# Antibody Fv variants against a barstar domain-containing protein

The target was a barstar (barnase inhibitor) domain-containing protein from Betaproteobacteria.

Target sequence: MRTESPMKNAIHSFKTESTLTLDLKGVRSKKALMEALGTSLKLPKHYGQNWDAFADCVMDADWAKAAGYTVLVLDSAAAQKRFGEDWDTLTDILEEACDWWGERDKAFHVVMA

Starting Fv, numbered sequentially along each chain: VH: QVQLQESGPGLVKPSETLSLTCTVSGFIVRLYKWHWVRQAPGKGLEWLGVISGKGVTTYNTPFTSRLTISVDTSKNQFSLKLSSVTAADTAVYYCARLDVMAFDHWGQGTLVTVSS VL: EIVLTQSPDFQSVTPKEKVTITCRASQSVRYGLHWYQQKPDQSPKLLIKHISTLVSGIPSRFSGSGSGTDFTLTINSLEAEDAATYYCQQTKSLPFTFGQGTKLEIK

The predicted pose of the binder on its target:
């Protein structure tokens, strides 16, 4: 998505118990992306390394034990160009997770950097 | 075993309001998004709208002026009201749960006939 | 809104044969494409979610494939109990939409 105007500088504060960092620098294949998701978001060992498995894991109460989450996605502009539709799928699932945890009164914030 | 059950009058007169309730068991209504889908006799599936457990609604465009979906978390129920009905609103009405972007549970459906 | 067009509308098929049903979206639905089975006088039943993930309890003769705008439901060896109407559905964006349905009959 493209903004219509320059972003205003601000301090953003999220009251979350857990910060997870997904660093996509150097992640260049779908296989590597699936592995990075598992490692960086601390997904359980039964994570099957596909989109359905990823969605199920990040919307699972057994995974989300912290009071709230901030997920920091690094190298996001370059990753968007590298992954195309896989990037769009990742962001679709992360947006759904934000909504899913919001319905359950658990903070879940994703920051693209 | 059935976990979603539609209930309400099976016959509604033209120009009146169709009113249905979906009673949910085995799931906490507050935690999911709930949908209404209908199917006219011999026709395909038509999505009507959604309500979140917090009461946030979105309706399909043709229904925005006539449709109200509501949720009652204390009764673990959600409801549909469709005003000013005509024969075109005769259909089987289904309630459904959205879980991880798919409708994984459906009620058994209830036929509502609009007739004088 | 995203229009889903299924093909064929109807198909009469001999048991044990392979059946292919297609769903074409008017724009990319990416991951948000699902398949339902509906038998006469029953509610829809989720068969395949997210393009290709077989729902627990669904026979392995069912499979899904595709990407972007073109998707396929395959029944590898048709059984008599598979006579039903099949719908694709997208959950990529509101309003959610269904294909018009594909009715399968057994010869």
């Amino acid at each position: 998505m493209r903004t219509e105007s320059p972003m205003k500088n601000a301090i953003h504060s999220f009251k979350t118990e857990s910060t997870l960092t997904l660093d996509l620098k150097g992640v260049r294949s779908k296989k590597a992306l699936m592995e990075a998701l598992g490692t960086s978001l601390k997904l359980p060992k039964h994570y099957g390394q596909n989109w359905d498995a990823f969605a199920d894991c990040v919307m699972d109460a057994d995974w989300a034990k912290a009071a709230g989450y901030t997920v920091l996605v690094l190298d996001s502009a370059a990753a968007q160009k590298r992954f195309g539709e896989d990037w769009d799928t990742l962001t679709d699932i992360l947006e759904e997770a934000c909504d899913w945890w919001g319905e359950r009164d658990k903070a879940f914030h994703v920051v693209m950097a | 075993q059935v976990q979603l059950q539609e209930s309400g009058p099976g016959l509604v007169k033209p120009s009146e309001t169709l009113s249905l309730t979906c009673t949910v068991s085995g799931f906490i209504v507050r935690l999911y998004k709930w949908h209404w889908v209908r199917q006219a006799p011999g026709k395909g599936l038509e999505w009507l709208g959604v309500i979140s457990g917090k009461g946030v609604t979105t309706y399909n465009t043709p229904f925005t002026s006539r449709l109200t979906i509501s949720v009652d978390t204390s009764k673990n129920q959600f409801s549909l009201k469709l005003s000013s009905v005509t024969a075109a609103d005769t259909a089987v009405y289904y309630c459904a749960r959205l879980d991880v972007m798919a409708f994984d549970h459906w009620g058994q459906g209830t036929l509502v006939t609009v007739s004088s | 809104e995203i229009v889903l067009t299924q093909s064929p509308d109807f198909q009469s098929v001999t048991p044990k044969e392979k059946v292919t049903i297609t769903c074409r979206a008017s724009q990319s639905v990416r991951y948000g494409l699902h398949w339902y089975q509906q038998k006469p006088d029953q509610s829809p039943k989720l068969l395949i979610k997210h393009i290709s993930t077989l729902v627990s309890g669904i026979p392995s003769r069912f499979s899904g494939s595709g990407s972007g705008t073109d998707f396929t439901l395959t029944i590898n060896s048709l059984e008599a109990e598979d006579a039903a109407t099949y719908y694709c559905q997208q959950t990529k964006s509101l309003p959610f939409t269904f294909g018009q349905g594909t009715k399968l009959e057994i010869k």

All structures and binding outcomes described here were computed, and none was measured in an experiment.

## The first and second CDRs of VH and VL

Trial 1 introduced VH Ser52Asn in CDR-H2, where the serine formed a hydrogen bond with target Glu103. The change was predicted to impair binding, and the starting Fv remained the working design. The variant could not be placed reliably on the target, so its contacts were unknown; the larger amide may have fitted poorly beside Glu103.

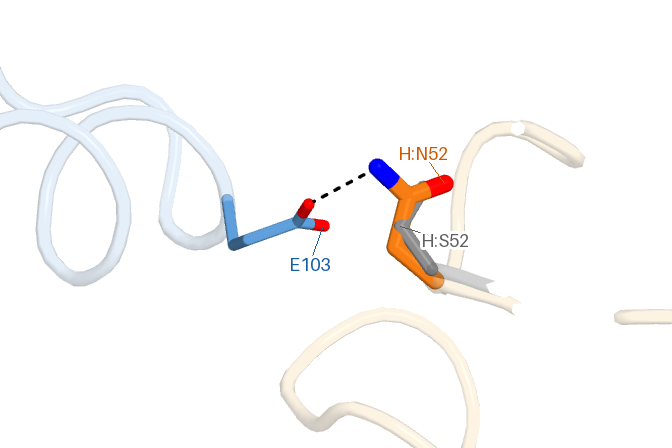
VH Ser52Asn beside target Glu103, with the old side chain in gray, the new one in orange and target residues in blue. Here and below, any dashes link polar atoms that lie close in one sampled model; the description keeps to bonds found in a majority of the models.

In trial 2, VL Thr53Ser removed a methyl group from a CDR-L2 residue that rested against target Asp52. The modelled interface improved, and the change was carried forward. Serine kept the contact and added a hydrogen bond to Asp52, perhaps because an unbranched side chain could turn its hydroxyl toward the carboxylate more easily.

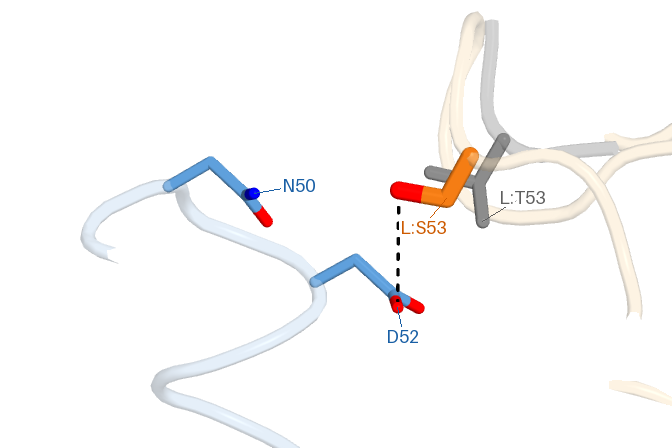
VL Thr53Ser with target Asn50 and Asp52.

Trial 3 tested VH Tyr32Glu in CDR-H1, replacing a ring that lay against target Trp100. The variant was expected to be a much weaker binder and was set aside. No dependable model of the complex emerged. Glutamate probably sacrificed aromatic packing while bringing negative charge toward an already acidic surface.

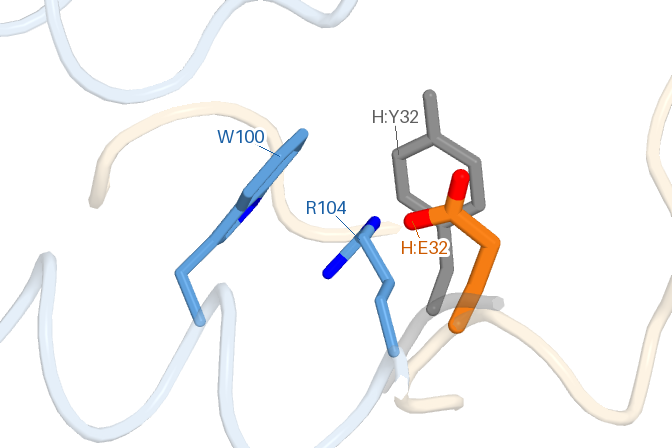
VH Tyr32Glu overlaid on the earlier design's pose, with target Trp100 and Arg104.

Trial 4 made VL Arg30Lys in CDR-L1. The arginine touched target Glu85 and Asp88 and formed a salt bridge with target Asp92. The predicted effect was strongly negative, and arginine was retained. The variant's binding geometry was uncertain, so contacts could not explain why a change that preserved the charge cost so much.

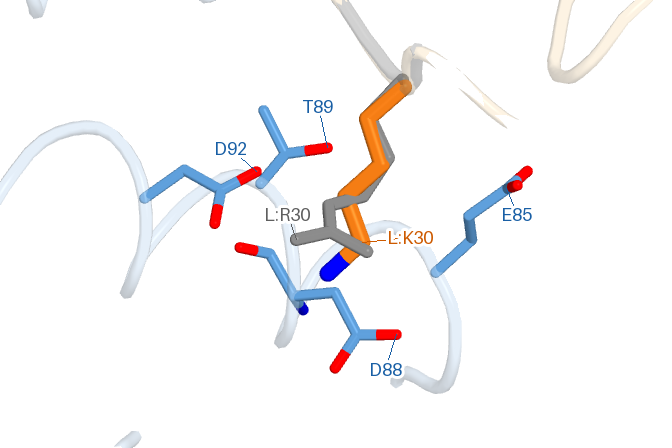
VL Arg30Lys overlaid on the earlier design's pose, with target Glu85, Asp88, Thr89 and Asp92.

Trial 5 examined VH Ser52His, at a serine that only grazed target Glu103 in the working design. The change was expected to hurt severely and was dropped. Again the complex could not be modelled with confidence. Together with the asparagine result, this suggested that the position needed a small side chain more than any particular hydrogen bond.

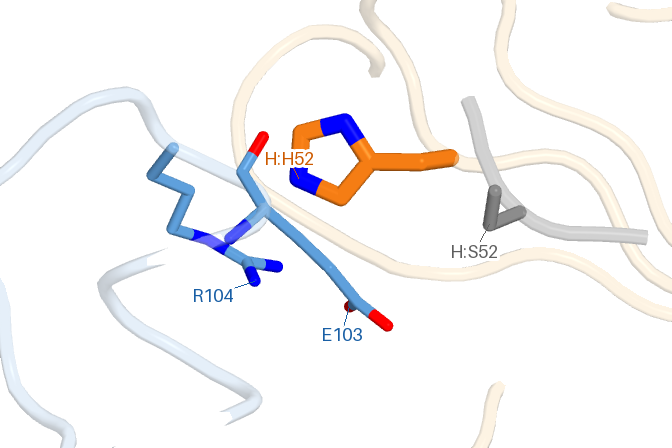
VH Ser52His near target Glu103 and Arg104.

## Loops along the target helix from Asp88 to Glu103

Trial 6 placed VH Leu98Tyr in CDR-H3, where leucine had no persistent contact with the target. The change was predicted to improve binding greatly and entered the working design. Tyrosine lay against target Glu96 and hydrogen-bonded to it, suggesting that its length and hydroxyl engaged a carboxylate that leucine had left unused.

Hydrogen bonds also appeared between the VH Gly53 backbone and target Glu103, and between VH Asp99 and target Trp100. Meanwhile, VH Val100 lost its packing against target Ala55, VL Lys49 its packing against target Asp52, and VL Ser28 its hydrogen bond to target Glu85. Part of the benefit may therefore have come from a wider resettling of the Fv.

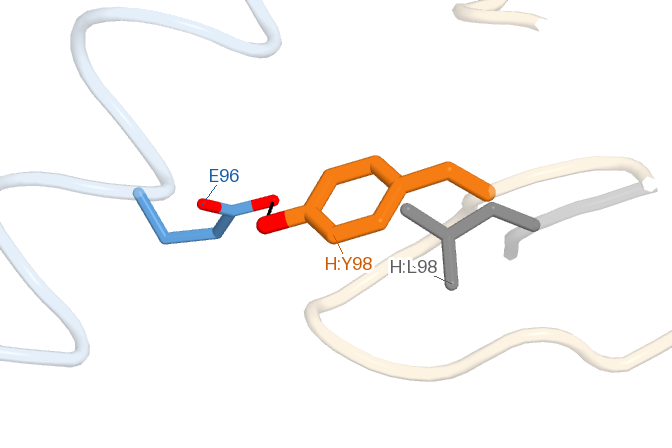
VH Leu98Tyr beside target Glu96.

In trial 7, VL Tyr31Pro replaced a CDR-L1 residue that hydrogen-bonded to the backbone of target Trp51 and nestled against target Trp51, Thr89 and Ile93. The modelled interface deteriorated sharply, so tyrosine stayed. No reliable bound arrangement was obtained. Proline lacks the reach and hydroxyl of tyrosine, and its constrained backbone may also have distorted the loop.

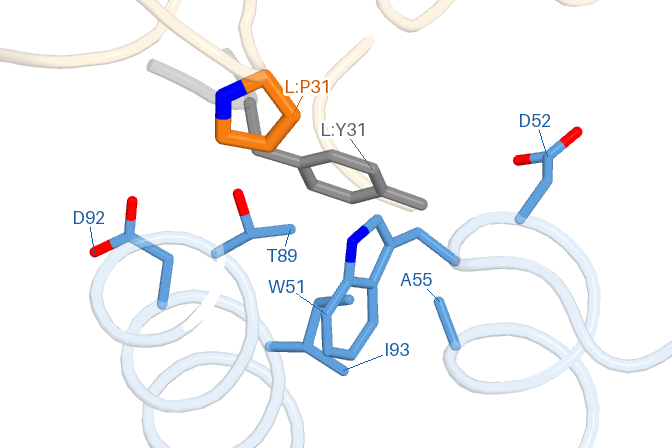
VL Tyr31Pro with target residues including Trp51, Thr89 and Ile93.

Trial 8 applied VL Arg30Lys to the working design that now carried VH Tyr98. Here the arginine leaned on target Asp88 and formed salt bridges with it and target Asp92. Predicted binding was essentially unchanged, and the change was not adopted.

Lysine kept only the Asp88 packing. Elsewhere, VL Lys92 gained a salt bridge to target Asp92, which may have compensated, and VL Tyr31 lost its packing against target Trp51. The contrast with trial 4 suggested that the effect of this change depended on the surrounding interface.

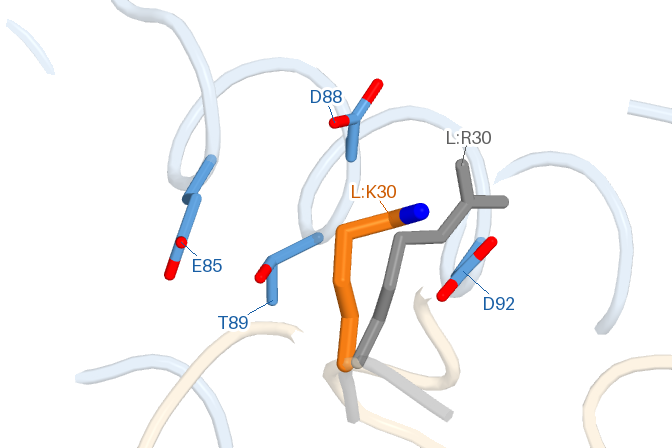
VL Arg30Lys with target Glu85, Asp88, Thr89 and Asp92.

Trial 9 tested VH Gly53Tyr in CDR-H2, where the glycine backbone hydrogen-bonded to target Glu103. This variant was expected to be a far weaker binder and was discarded. Its position on the target was unresolved. A bulky ring may have crowded the site, or the loop may have required a backbone shape that glycine adopts more readily.

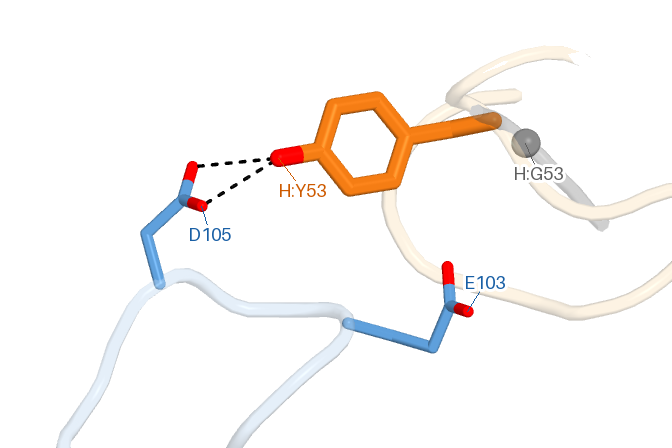
VH Gly53Tyr near target Glu103 and Asp105.

## VL and the target's acidic side chains

Trial 10 introduced VL Arg30Val, removing the side chain that formed salt bridges with target Asp88 and Asp92. The predicted effect was positive, and valine joined the working design. It packed against target Asp88 and Thr89, while VL Lys92 gained packing and a salt bridge with target Asp92. The backbone of framework residue VL Gly68 also formed a hydrogen bond with target Glu85. The compact valine may have let VL settle closer while the lysine took over charge pairing.

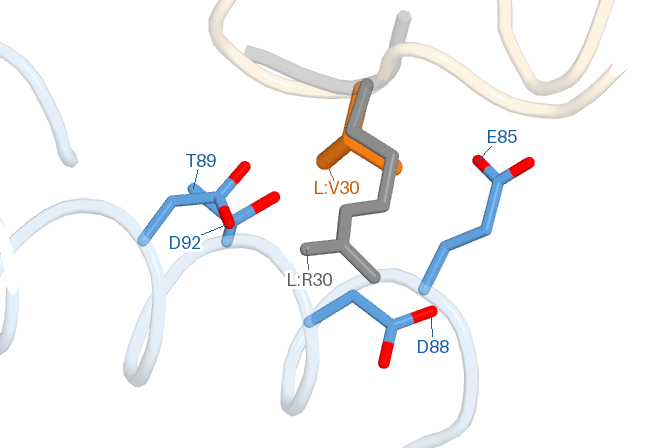
VL Arg30Val with target Glu85, Asp88, Thr89 and Asp92.

In trial 11, VL Ser53Arg replaced the serine that hydrogen-bonded to target Asp52. The change was expected to help and was kept. Arginine lay along Asp52 and formed a salt bridge with target Asp56. Its length and positive charge apparently suited these aspartates, about a helical turn apart, better than a short hydroxyl-bearing side chain did.

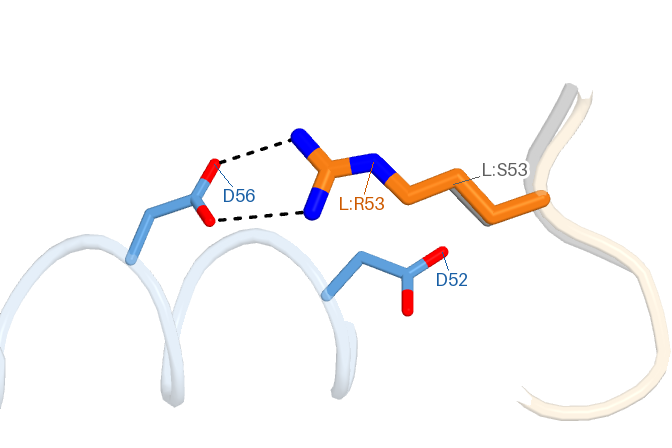
VL Ser53Arg beside target Asp52 and Asp56.

Trial 12 was the reversion VL Val30Arg, at a valine that now touched only target Asp88. It was predicted to impair binding, and valine remained. Arginine packed against target Asp88 and Asp92 and recovered its salt bridges to them, but the hydrogen bond between VL Gly68 and target Glu85 disappeared. As in trial 10, the fit of the neighbouring backbone seemed to matter more than salt bridges from this position.

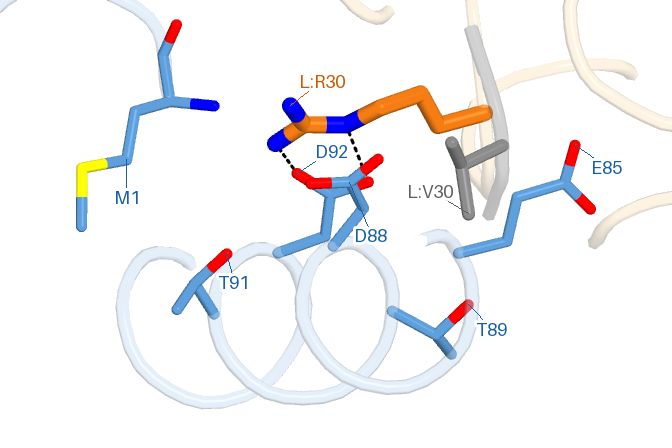
VL Val30Arg with target residues including Glu85, Asp88 and Asp92.

## CDR-H3 and CDR-L1 around target Ala55 and Met59

Trial 13 made VH Val100Tyr in CDR-H3, where valine sat against target Met59. The variant was expected to be a weaker binder and was not retained. Tyrosine contacted target Met59 and Trp100 and hydrogen-bonded to the Met59 backbone, while VL Tyr31 lost its packing against target Asp92. The local contacts did not explain the result, although accommodating the ring may have disturbed the fit of VL.

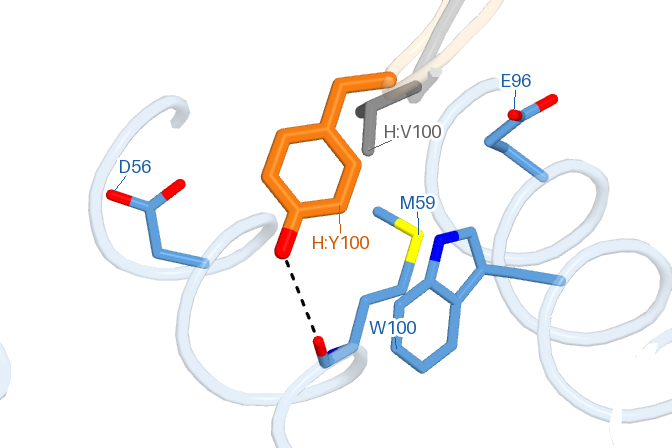
VH Val100Tyr with target Asp56, Met59, Glu96 and Trp100.

Trial 14 tested VH Val100Asp at the same contact with target Met59. The predicted effect was strongly negative, leaving the working design as it was. No trustworthy placement was found. A carboxylate would be a poor partner for the nonpolar methionine and might also be repelled by target Glu96.

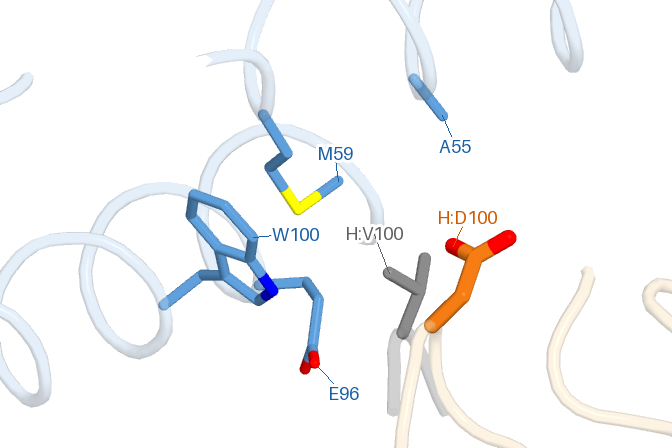
VH Val100Asp overlaid on the earlier design's pose, with target Ala55, Met59, Glu96 and Trp100.

In trial 15, VL Tyr31Ile replaced a ring that now packed against target Ala55, Thr89, Asp92 and Ile93. The tyrosine also hydrogen-bonded to target Asp52 and, through its backbone, to target Asp92. The modelled interface deteriorated, and tyrosine was kept.

Isoleucine touched target Trp51 and Ile93 but made no hydrogen bonds to the target. Elsewhere, VH Val100 gained packing with target Ala55, VL Lys49 a salt bridge with target Asp56, and VL His50 a hydrogen bond with target Asp52. These apparently did not make up for the broad ring and polar contacts of tyrosine.

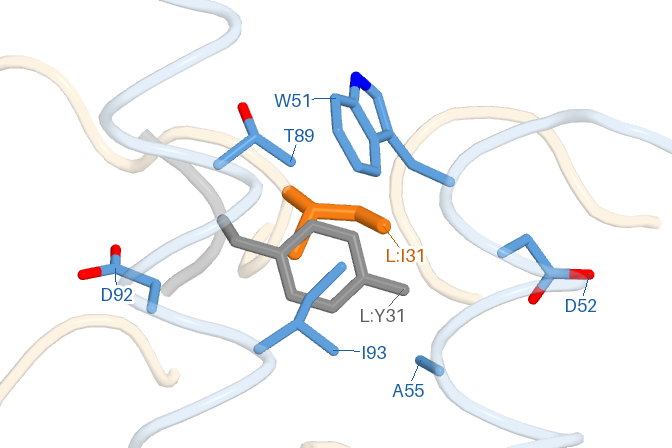
VL Tyr31Ile with target Trp51, Asp52, Ala55, Thr89, Asp92 and Ile93.

## The interface as a whole

The highest-ranked design was that of trial 11, which differed from the start by VH Leu98Tyr and VL Arg30Val/Thr53Arg. It was expected to be a much stronger binder than the starting Fv, and its interface was modelled with confidence.

Final Fv: VH: QVQLQESGPGLVKPSETLSLTCTVSGFIVRLYKWHWVRQAPGKGLEWLGVISGKGVTTYNTPFTSRLTISVDTSKNQFSLKLSSVTAADTAVYYCARYDVMAFDHWGQGTLVTVSS VL: EIVLTQSPDFQSVTPKEKVTITCRASQSVVYGLHWYQQKPDQSPKLLIKHISRLVSGIPSRFSGSGSGTDFTLTINSLEAEDAATYYCQQTKSLPFTFGQGTKLEIK

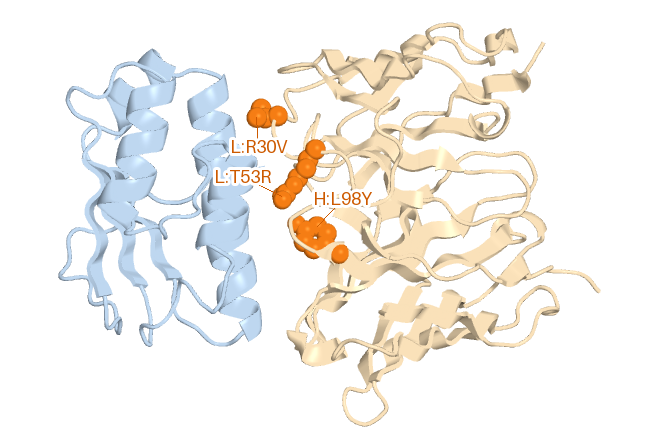
The final complex, with the target in pale blue, the Fv in pale orange and the side chains from VH Leu98Tyr and VL Arg30Val/Thr53Arg as orange spheres.

On this acidic, largely helical surface, the predictions favored well-placed positive charges: VH Arg30 and Lys54 at target Asp105, VH Lys33 at target Asp99, VL Lys92 at target Asp92 and VL Arg53 at target Asp56. Of these positions, only VL 53 was varied. They also favored tyrosines that combined packing with hydrogen bonding, at VH 98 against target Glu96 and at VL 31 between target Asp52 and Ile93. Compact valines were preferred at VL 30 beside target Asp88 and at VH 100 beside target Met59.

The predictions argued against enlarging VH Ser52 or Gly53, replacing VL Tyr31, and putting acidic residues in place of VH Tyr32 or Val100. They also disfavored bulkier residues that added local contacts at the expense of others nearby, as arginine did at VL 30 and tyrosine did at VH 100.